Side-chain changes in a minibinder against an Hpt domain-containing protein from Treponema

Target sequence: MNDLNNQNVPKIQKAYEKCGCNYADALERFGSETLVEKIALKFLDDDSFSVLEEKMKGDDIYEKFRAAHGFKGVCANLGFSSLFELASELTEKFRAGQTEGTSEIFKELKNRKESLTGALREAAD

Starting binder sequence: MSPEIRRAVRRVLRLYKYLRSVREDPELVREINERLARFLARRGRPLEEVFAEMADEAEEILQ

Computed backbone of the complex, before any changes:
């Protein structure tokens, strides 16, 4: 939701809110807006999504589970709520040995991840 | 140990775990350490004492 008085809102907070992510959770976890900014921008260098994407091409459900769980953990740490929801869904399906519907969930996860990284890059400018 | 202190230390430990998996940034780690040390100092607790008290919990978080 747009805030009419958001001129003083940190650019990183705007990126979180644009992408359906939980800035307040990240702020509580890291303790300062400066740390949230620095750590959220480290996500641009994070490889856990690429690992998941590579495992999605194969047939090893256990490796898919581990990769989804790893990415879910990154999203949880950073307050990336909209990504966490889908990563958690993938994790639980793979934990149960299921793959039905996971390609569609992954496609939406990728879309949200690309939107978020774009917003984070713009905030860094 | 107060719940406020335990929460702060657990936050930092989870952050160390995450930062080990990403590109090295020693200056960011130093900034995080200094912030925690100041938080603890305002509460009369040396950092090394608190880490010693939480050693088993820290090992579990960082594994």
């Amino acid at each position: 939701m747009n805030d009419l008085n958001n001129q003083n809102v940190p650019k990183i907070q705007k990126a979180y809110e644009k992408c359906g992510c939980n800035y307040a959770d990240a702020l509580e976890r890291f303790g300062s807006e400066t740390l949230v900014e620095k750590i959220a921008l480290k996500f641009l260098d994070d490889d856990s999504f690429s690992v998941l994407e590579e495992k999605m091409k194969g047939d090893d459900i256990y490796e898919k589970f581990r990769a989804a769980h790893g990415f879910k953990g990154v999203c949880a740490n950073l307050g990336f709520s909209s990504l966490f929801e889908l990563a958690s869904e993938l994790t639980e399906k793979f934990r149960a040995g299921q793959t039905e519907g996971t390609s569609e969930i992954f496609k939406e996860l990728k879309n949200r991840k690309e939107s978020l990284t774009g917003a984070l890059r713009e905030a860094a400018d | 140990m107060s719940p406020e202190i335990r929460r702060a230390v657990r936050r930092v430990l989870r952050l160390y775990k995450y930062l080990r998996s990403v590109r090295e940034d020693p200056e960011l780690v130093r900034e995080i350490n200094e912030r925690l040390a100041r938080f603890l100092a305002r509460r009369g607790r040396p950092l090394e004492e608190v880490f010693a008290e939480m050693a088993d919990e820290a090992e579990e978080i960082l594994q």

Every structure and outcome here reflects how a computational model sees the interface, and none comes from a laboratory measurement.

1. The first variant carries Val22→Gln in the binder's second helix, where valine rests against the target's Asp45. Predicted affinity falls, and the starting design remains the running best. No reliable bound arrangement emerges, so it is only an inference that a longer, polar side chain fits this spot poorly.

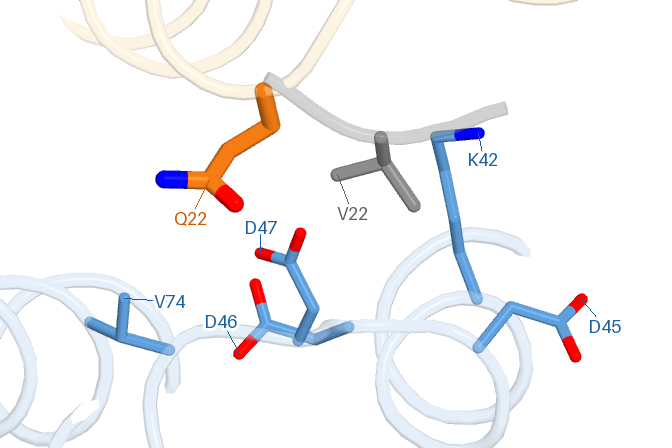
Val22→Gln near target Lys42, Asp45 and Asp46, with the old side chain gray, the new one orange and target residues blue. Only one of the repeated predictions is pictured each time, with dashes for its possible hydrogen bonds; the text follows the consensus of the predictions, so the two can differ.

2. Tyr18→Phe and Leu19→Phe come together. Tyr18, in the first helix, touches target Val74 and Leu78, while Leu19, in the following loop, has no consistent partner. The variant is expected to be a much stronger binder and becomes the running best, carrying both changes forward. The binder repositions: Phe18 lies against target His69, Gly70 and Gly73, and Phe19 settles among Ile39, Lys42, Phe43, Asp46, Val74 and Leu78. Binder Arg20 also gains a salt bridge to target Asp47. Burying an aromatic ring in a largely hydrophobic pocket plausibly helps, but this variant cannot divide the credit.

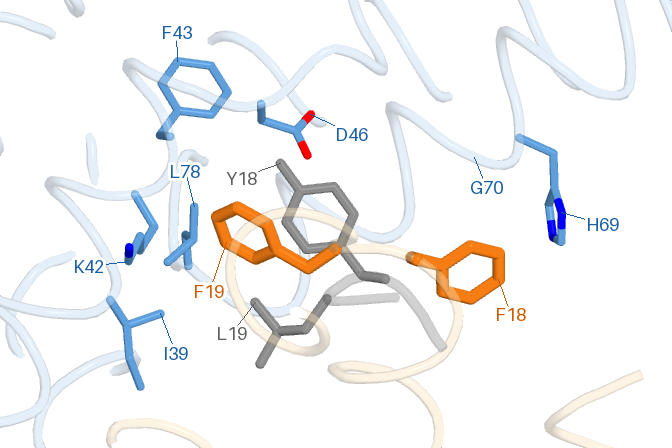
Tyr18→Phe and Leu19→Phe with target Ile39, Phe43, His69, Gly70 and Leu78, the old binder overlaid on the new pose.

3. Next are Val22→Ile and, in the third helix, Glu31→Asp. Val22 now touches target Lys42; Glu31 touches target Leu35 and forms a salt bridge with Lys38. Predicted affinity falls sharply. Both new residues keep those partners, and the only loss is between binder Ser21 and target Lys42. The contacts do not explain so large a drop.

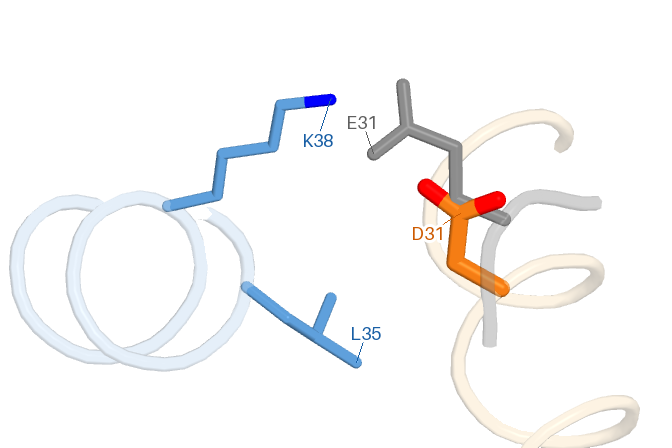
Glu31→Asp beside target Leu35 and Lys38.

4. Phe19→Glu replaces the ring seated among target Ile39, Phe43, Val74 and Leu78. The variant underperforms badly in silico, and its placement on the target is uncertain. A carboxylate is costly to bury among hydrophobic groups, and the target's Asp46 may repel it as well.

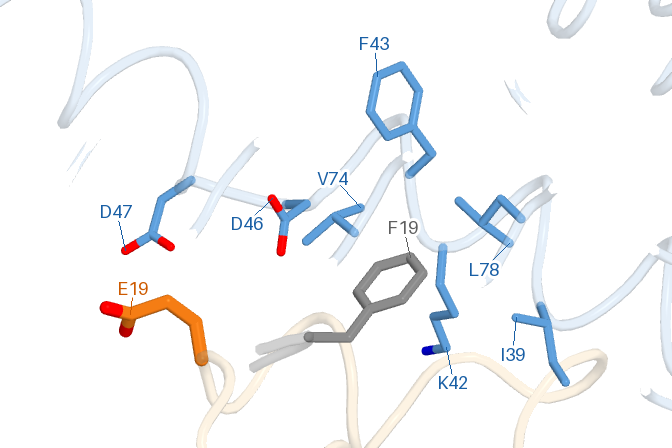
Phe19→Glu overlaid on the earlier pose, with target Ile39, Phe43, Asp46, Val74 and Leu78.

5. Leu15→Ala shortens a first-helix side chain that contacts target Phe30 and Asn77. A much weaker binder is expected. The model finds no convincing complex, perhaps because a lone methyl group cannot cover the surface that leucine does.

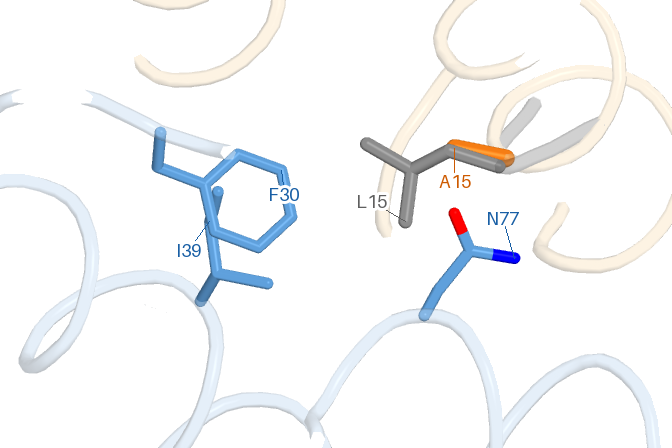
Leu15→Ala overlaid on the earlier pose, with target Phe30, Ile39 and Asn77.

6. This variant combines Phe18→Leu with Leu28→Tyr. Phe18 lies over target His69, Gly70 and Gly73, and Leu28, in the third helix, meets target Lys38, Ile39 and Lys42. The pair is far inferior by the score, with no dependable binding mode. Leucine may cover the flat glycine surface poorly, or tyrosine may crowd its site; either could be responsible.

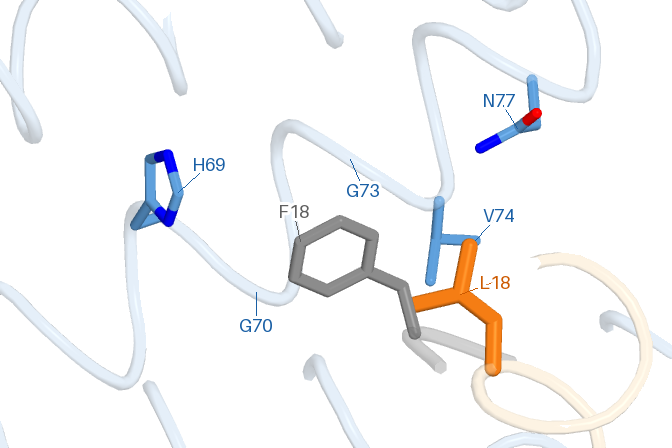
Phe18→Leu near target His69, Gly70 and Gly73.

7. Arg14→Asn alters a first-helix residue that only grazes target Asn77. Predicted affinity rises, and Asn14 joins the running best. Its amide hydrogen-bonds to Asn77. Binder Leu15 adds a backbone hydrogen bond to the same residue and a contact with target Ile39, while binder Arg11 gains a salt bridge to target Glu28. The shorter side chain may let the whole helix sit more snugly.

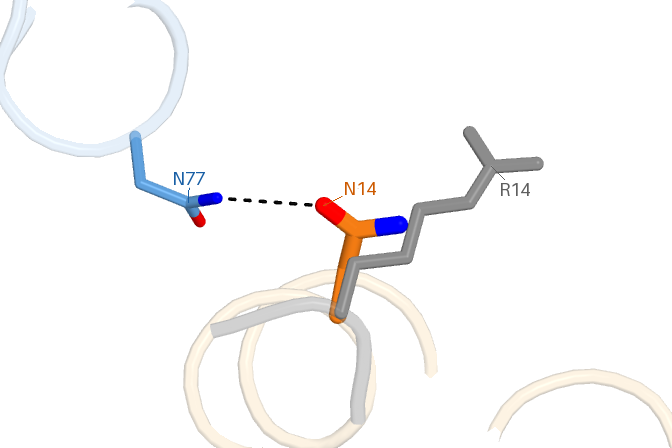
Arg14→Asn beside target Asn77.

8. Arg35→Gln is in the third helix, where arginine hydrogen-bonds to the backbone of target Phe30 and Gly31 and touches Ser32. The variant is inferior by the score. Glutamine touches target Phe30, Gly31 and Leu35 but makes neither hydrogen bond, and the contacts just gained by binder Arg11 and Leu15 disappear. Losing the link to the target backbone probably loosens this end of the interface.

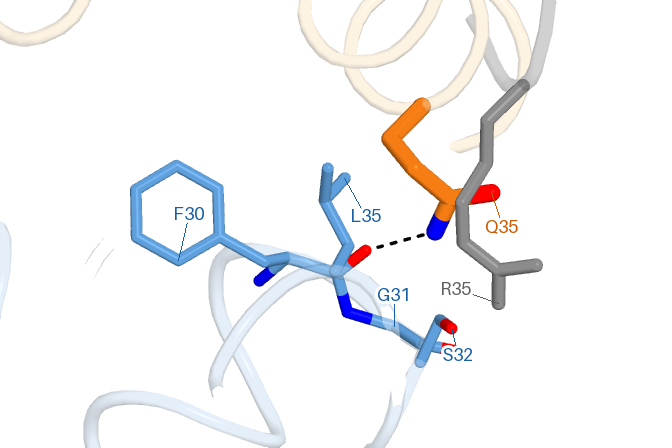
Arg35→Gln with target Phe30, Gly31, Ser32 and Leu35.

9. Leu28→Ile is paired with Glu31→Lys. Leu28 sits against target Lys38, Ile39 and Lys42, and Glu31 pairs with the charge of Lys38. Predicted affinity falls steeply, and no trustworthy complex appears. Setting lysine opposite lysine would turn attraction into repulsion, although isoleucine's different branching could also contribute.

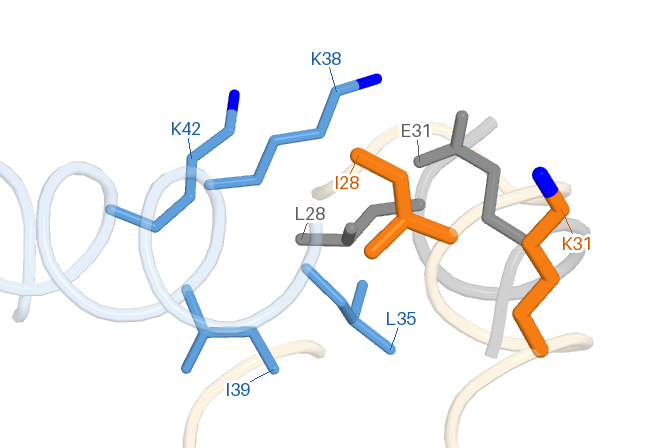
Leu28→Ile and Glu31→Lys with target Leu35, Lys38, Ile39 and Lys42.

10. Leu15→Phe enlarges the residue that touches target Phe30, Ile39 and Asn77 and bonds to Asn77 through the backbone. This variant is expected to be a weaker binder. The ring keeps all three neighbors, but the backbone hydrogen bond goes, as does the salt bridge from binder Arg11 to target Glu28. Taken with alanine, this suggests a site sized for leucine.

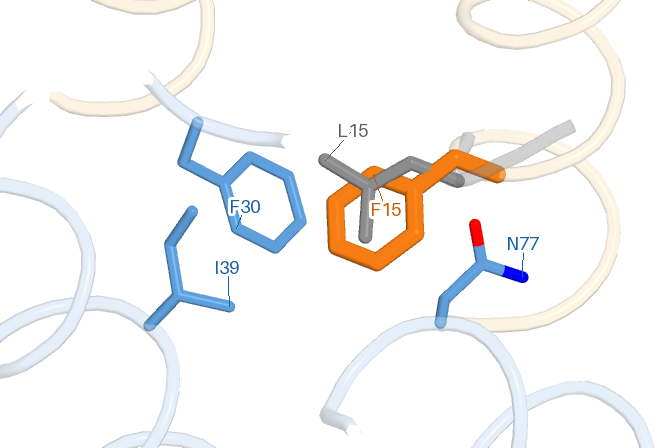
Leu15→Phe among target Phe30, Ile39 and Asn77.

11. Ile32→Phe changes a third-helix residue lying against target Leu35 and Ile39. In silico the variant underperforms by a wide margin. The model cannot place it with confidence; a rigid ring may be too bulky for this hydrophobic space.

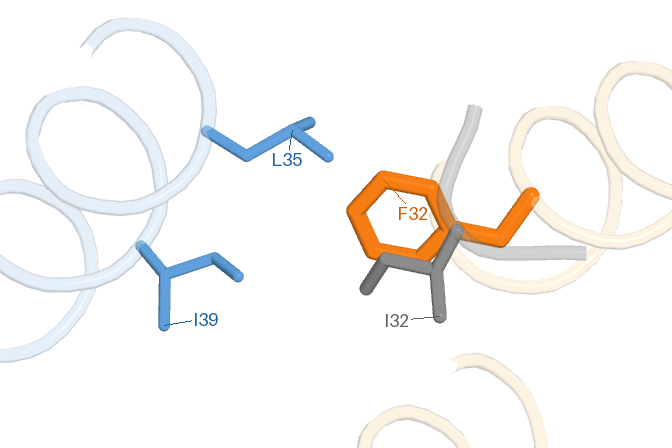
Ile32→Phe near target Leu35 and Ile39.

12. Arg20→Ser replaces the second-helix residue that forms a salt bridge with target Asp47. Predicted affinity falls. Serine, short and uncharged, finds no lasting partner on the target, so the missing charge pair is the likely cost.

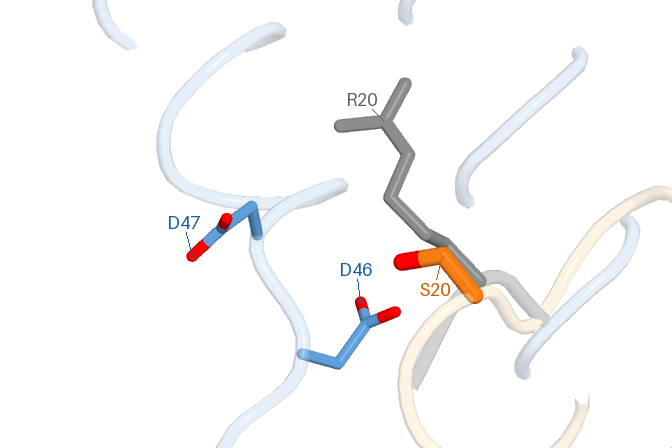
Arg20→Ser near target Asp46 and Asp47.

13. Phe19→Ile puts a branched aliphatic group in place of the ring contacting target Ile39, Lys42, Phe43, Asp46, Val74 and Leu78. By the score it is far inferior. The binder shifts and Ile19 has no regular contact with the target, while binder Phe18 leaves target His69 for Lys42, Asp46 and Val74. Hydrophobicity alone seems insufficient: neither isoleucine nor the original leucine occupies the pocket as phenylalanine does.

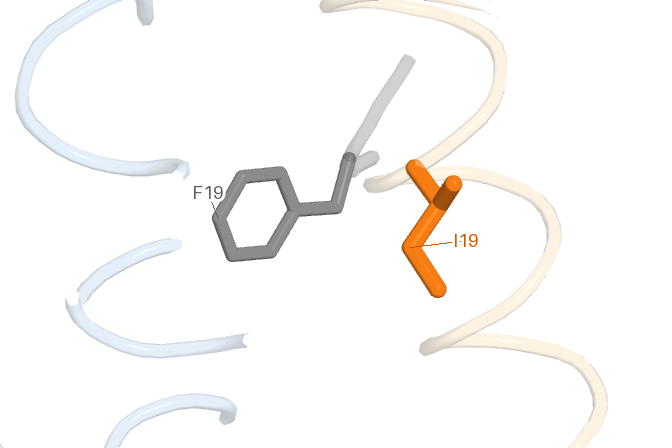
Phe19→Ile, with the old binder overlaid on the new pose and no target residue near enough to draw.

14. Val22→Asp introduces a negative charge where valine touches target Lys42. The variant is expected to be a far weaker binder, and its docking is unresolved. Despite the neighboring lysine, the site may favor a nonpolar group, with target Ile39, Asp45 and Asp46 also nearby. That reading fits the earlier glutamine result.

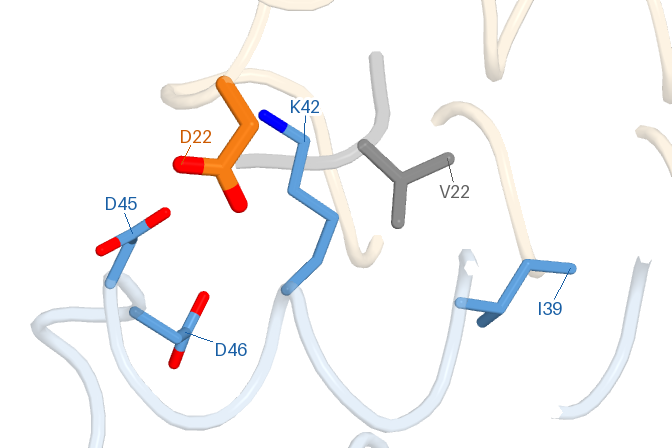
Val22→Asp overlaid on the earlier pose, with target Ile39, Lys42, Asp45 and Asp46.

15. Leu28→Ala trims the side chain resting on target Lys38, Ile39 and Lys42. Predicted affinity falls a long way. Alanine scarcely reaches those residues, and binder Arg11 and Leu15 lose some contacts, although binder Glu27 gains a salt bridge to target Lys38. Leucine's packing against the lysines' hydrocarbon stems appears to be worth more than that new charge pair.

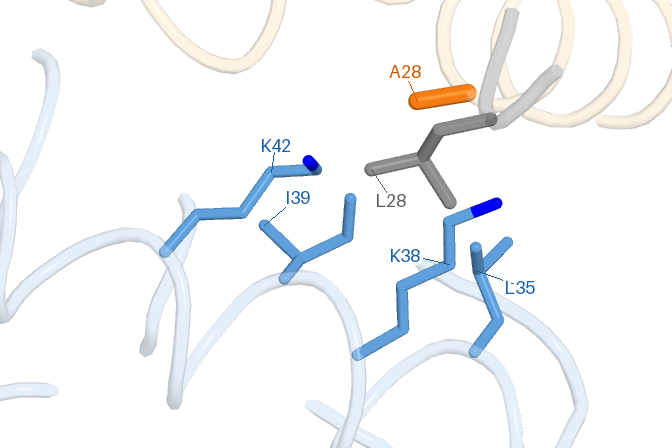
Leu28→Ala with target Leu35, Lys38, Ile39 and Lys42.

16. Leu15→Asn accompanies Asp25→Arg. Leu15 contacts target Phe30, Ile39 and Asn77, and Asp25, in a binder loop, forms a salt bridge with target Lys42. The variant greatly underperforms in silico and yields no credible bound structure. A polar amide on a hydrophobic patch and a positive charge facing lysine are both plausible causes, and they cannot be separated here.

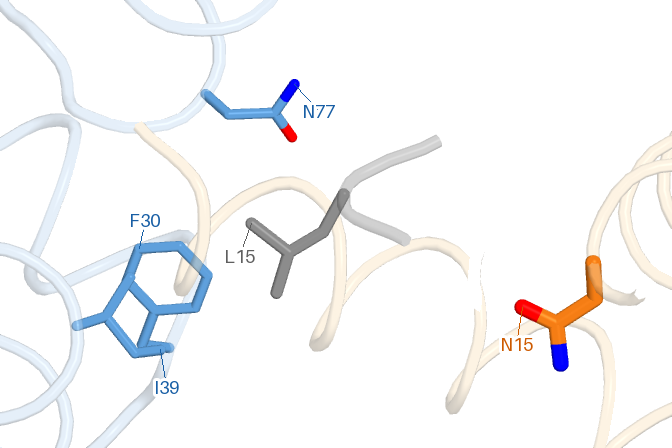
Leu15→Asn overlaid on the earlier pose, with target Phe30, Ile39 and Asn77.

17. Arg35→Asn again replaces the arginine that hydrogen-bonds to the backbone of target Phe30 and Gly31. Predicted affinity is essentially unchanged, and the running best keeps arginine. Asparagine preserves the bond to Phe30 and touches target Leu35. Since glutamine lacks that bond and fares worse, hydrogen bonding to the backbone may matter more here than positive charge.

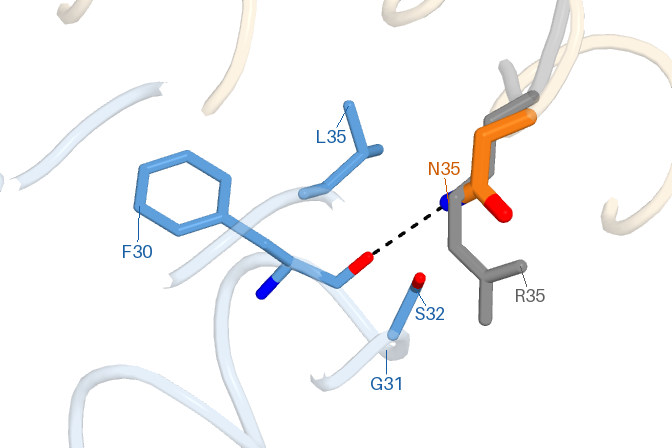
Arg35→Asn with target Phe30, Gly31, Ser32 and Leu35.

18. Ser21→Pro lies near the start of the second helix, where serine hydrogen-bonds to the backbone of target Lys42 and touches Asp45 and Asp46. The variant outperforms the running best in silico and replaces it. Proline keeps all three neighbors without the hydrogen bond. Binder Arg7 gains a salt bridge to target Glu28, and binder Val22 takes up a contact with target Ile39 as Leu28 loses one. Proline is often comfortable in a helix's first turn, and it may stiffen this segment in a useful shape.

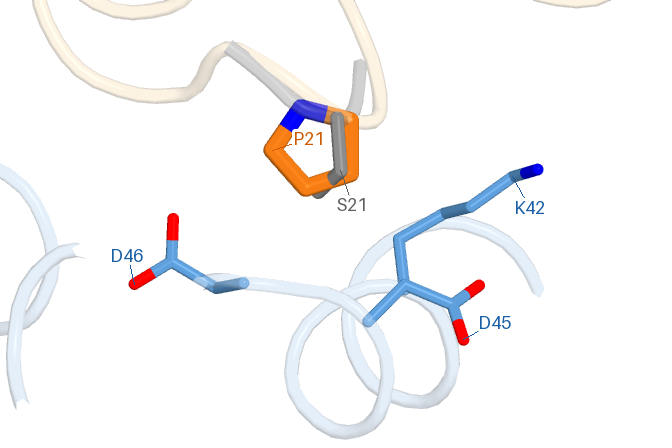
Ser21→Pro beside target Lys42, Asp45 and Asp46.

The best design overall carries Arg14→Asn, Tyr18→Phe, Leu19→Phe and Ser21→Pro. Its interface is confidently modelled, and it is expected to be a much stronger binder than the starting design.

Final binder sequence: MSPEIRRAVRRVLNLYKFFRPVREDPELVREINERLARFLARRGRPLEEVFAEMADEAEEILQ

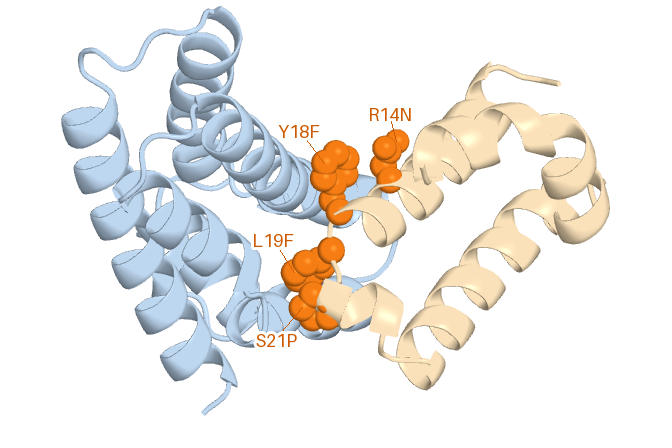
The final complex, with the target pale blue, the binder pale orange and side chains that differ from the start as orange spheres.

The predictions favor a binder built around close hydrophobic packing. Phenylalanine at binder position 19 fills the pocket lined by target Ile39, Phe43, Val74 and Leu78. Phe18 lies beside it over target His69, Gly70 and Gly73, though it is never changed alone. Medium-sized aliphatic side chains suit the surrounding surface: binder Leu15 on target Phe30 and Ile39, Val22 and Ile32 on Ile39, and Leu28 along Lys38 and Lys42.

Around this core, the favored design complements the target's charges. Binder Arg20 faces Asp47, Arg7 and Arg11 face Glu28, and Asp25 and Glu31 face Lys42 and Lys38, respectively; of these positions, only 20 is tested by itself. Binder position 35 appears to need a hydrogen bond to the backbone of target Phe30, from arginine or asparagine. Proline is preferred to serine at 21, and asparagine to arginine at 14, although Asn14's direct bond to target Asn77 is not evident in the final model.

The predictions argue against glutamate or isoleucine at binder position 19, polar groups at 22, alanine at 15 or 28, and aromatic bulk at 15 or 32. With less certainty, because those changes come in pairs, they also discourage positive charges opposite the target's Lys38 and Lys42.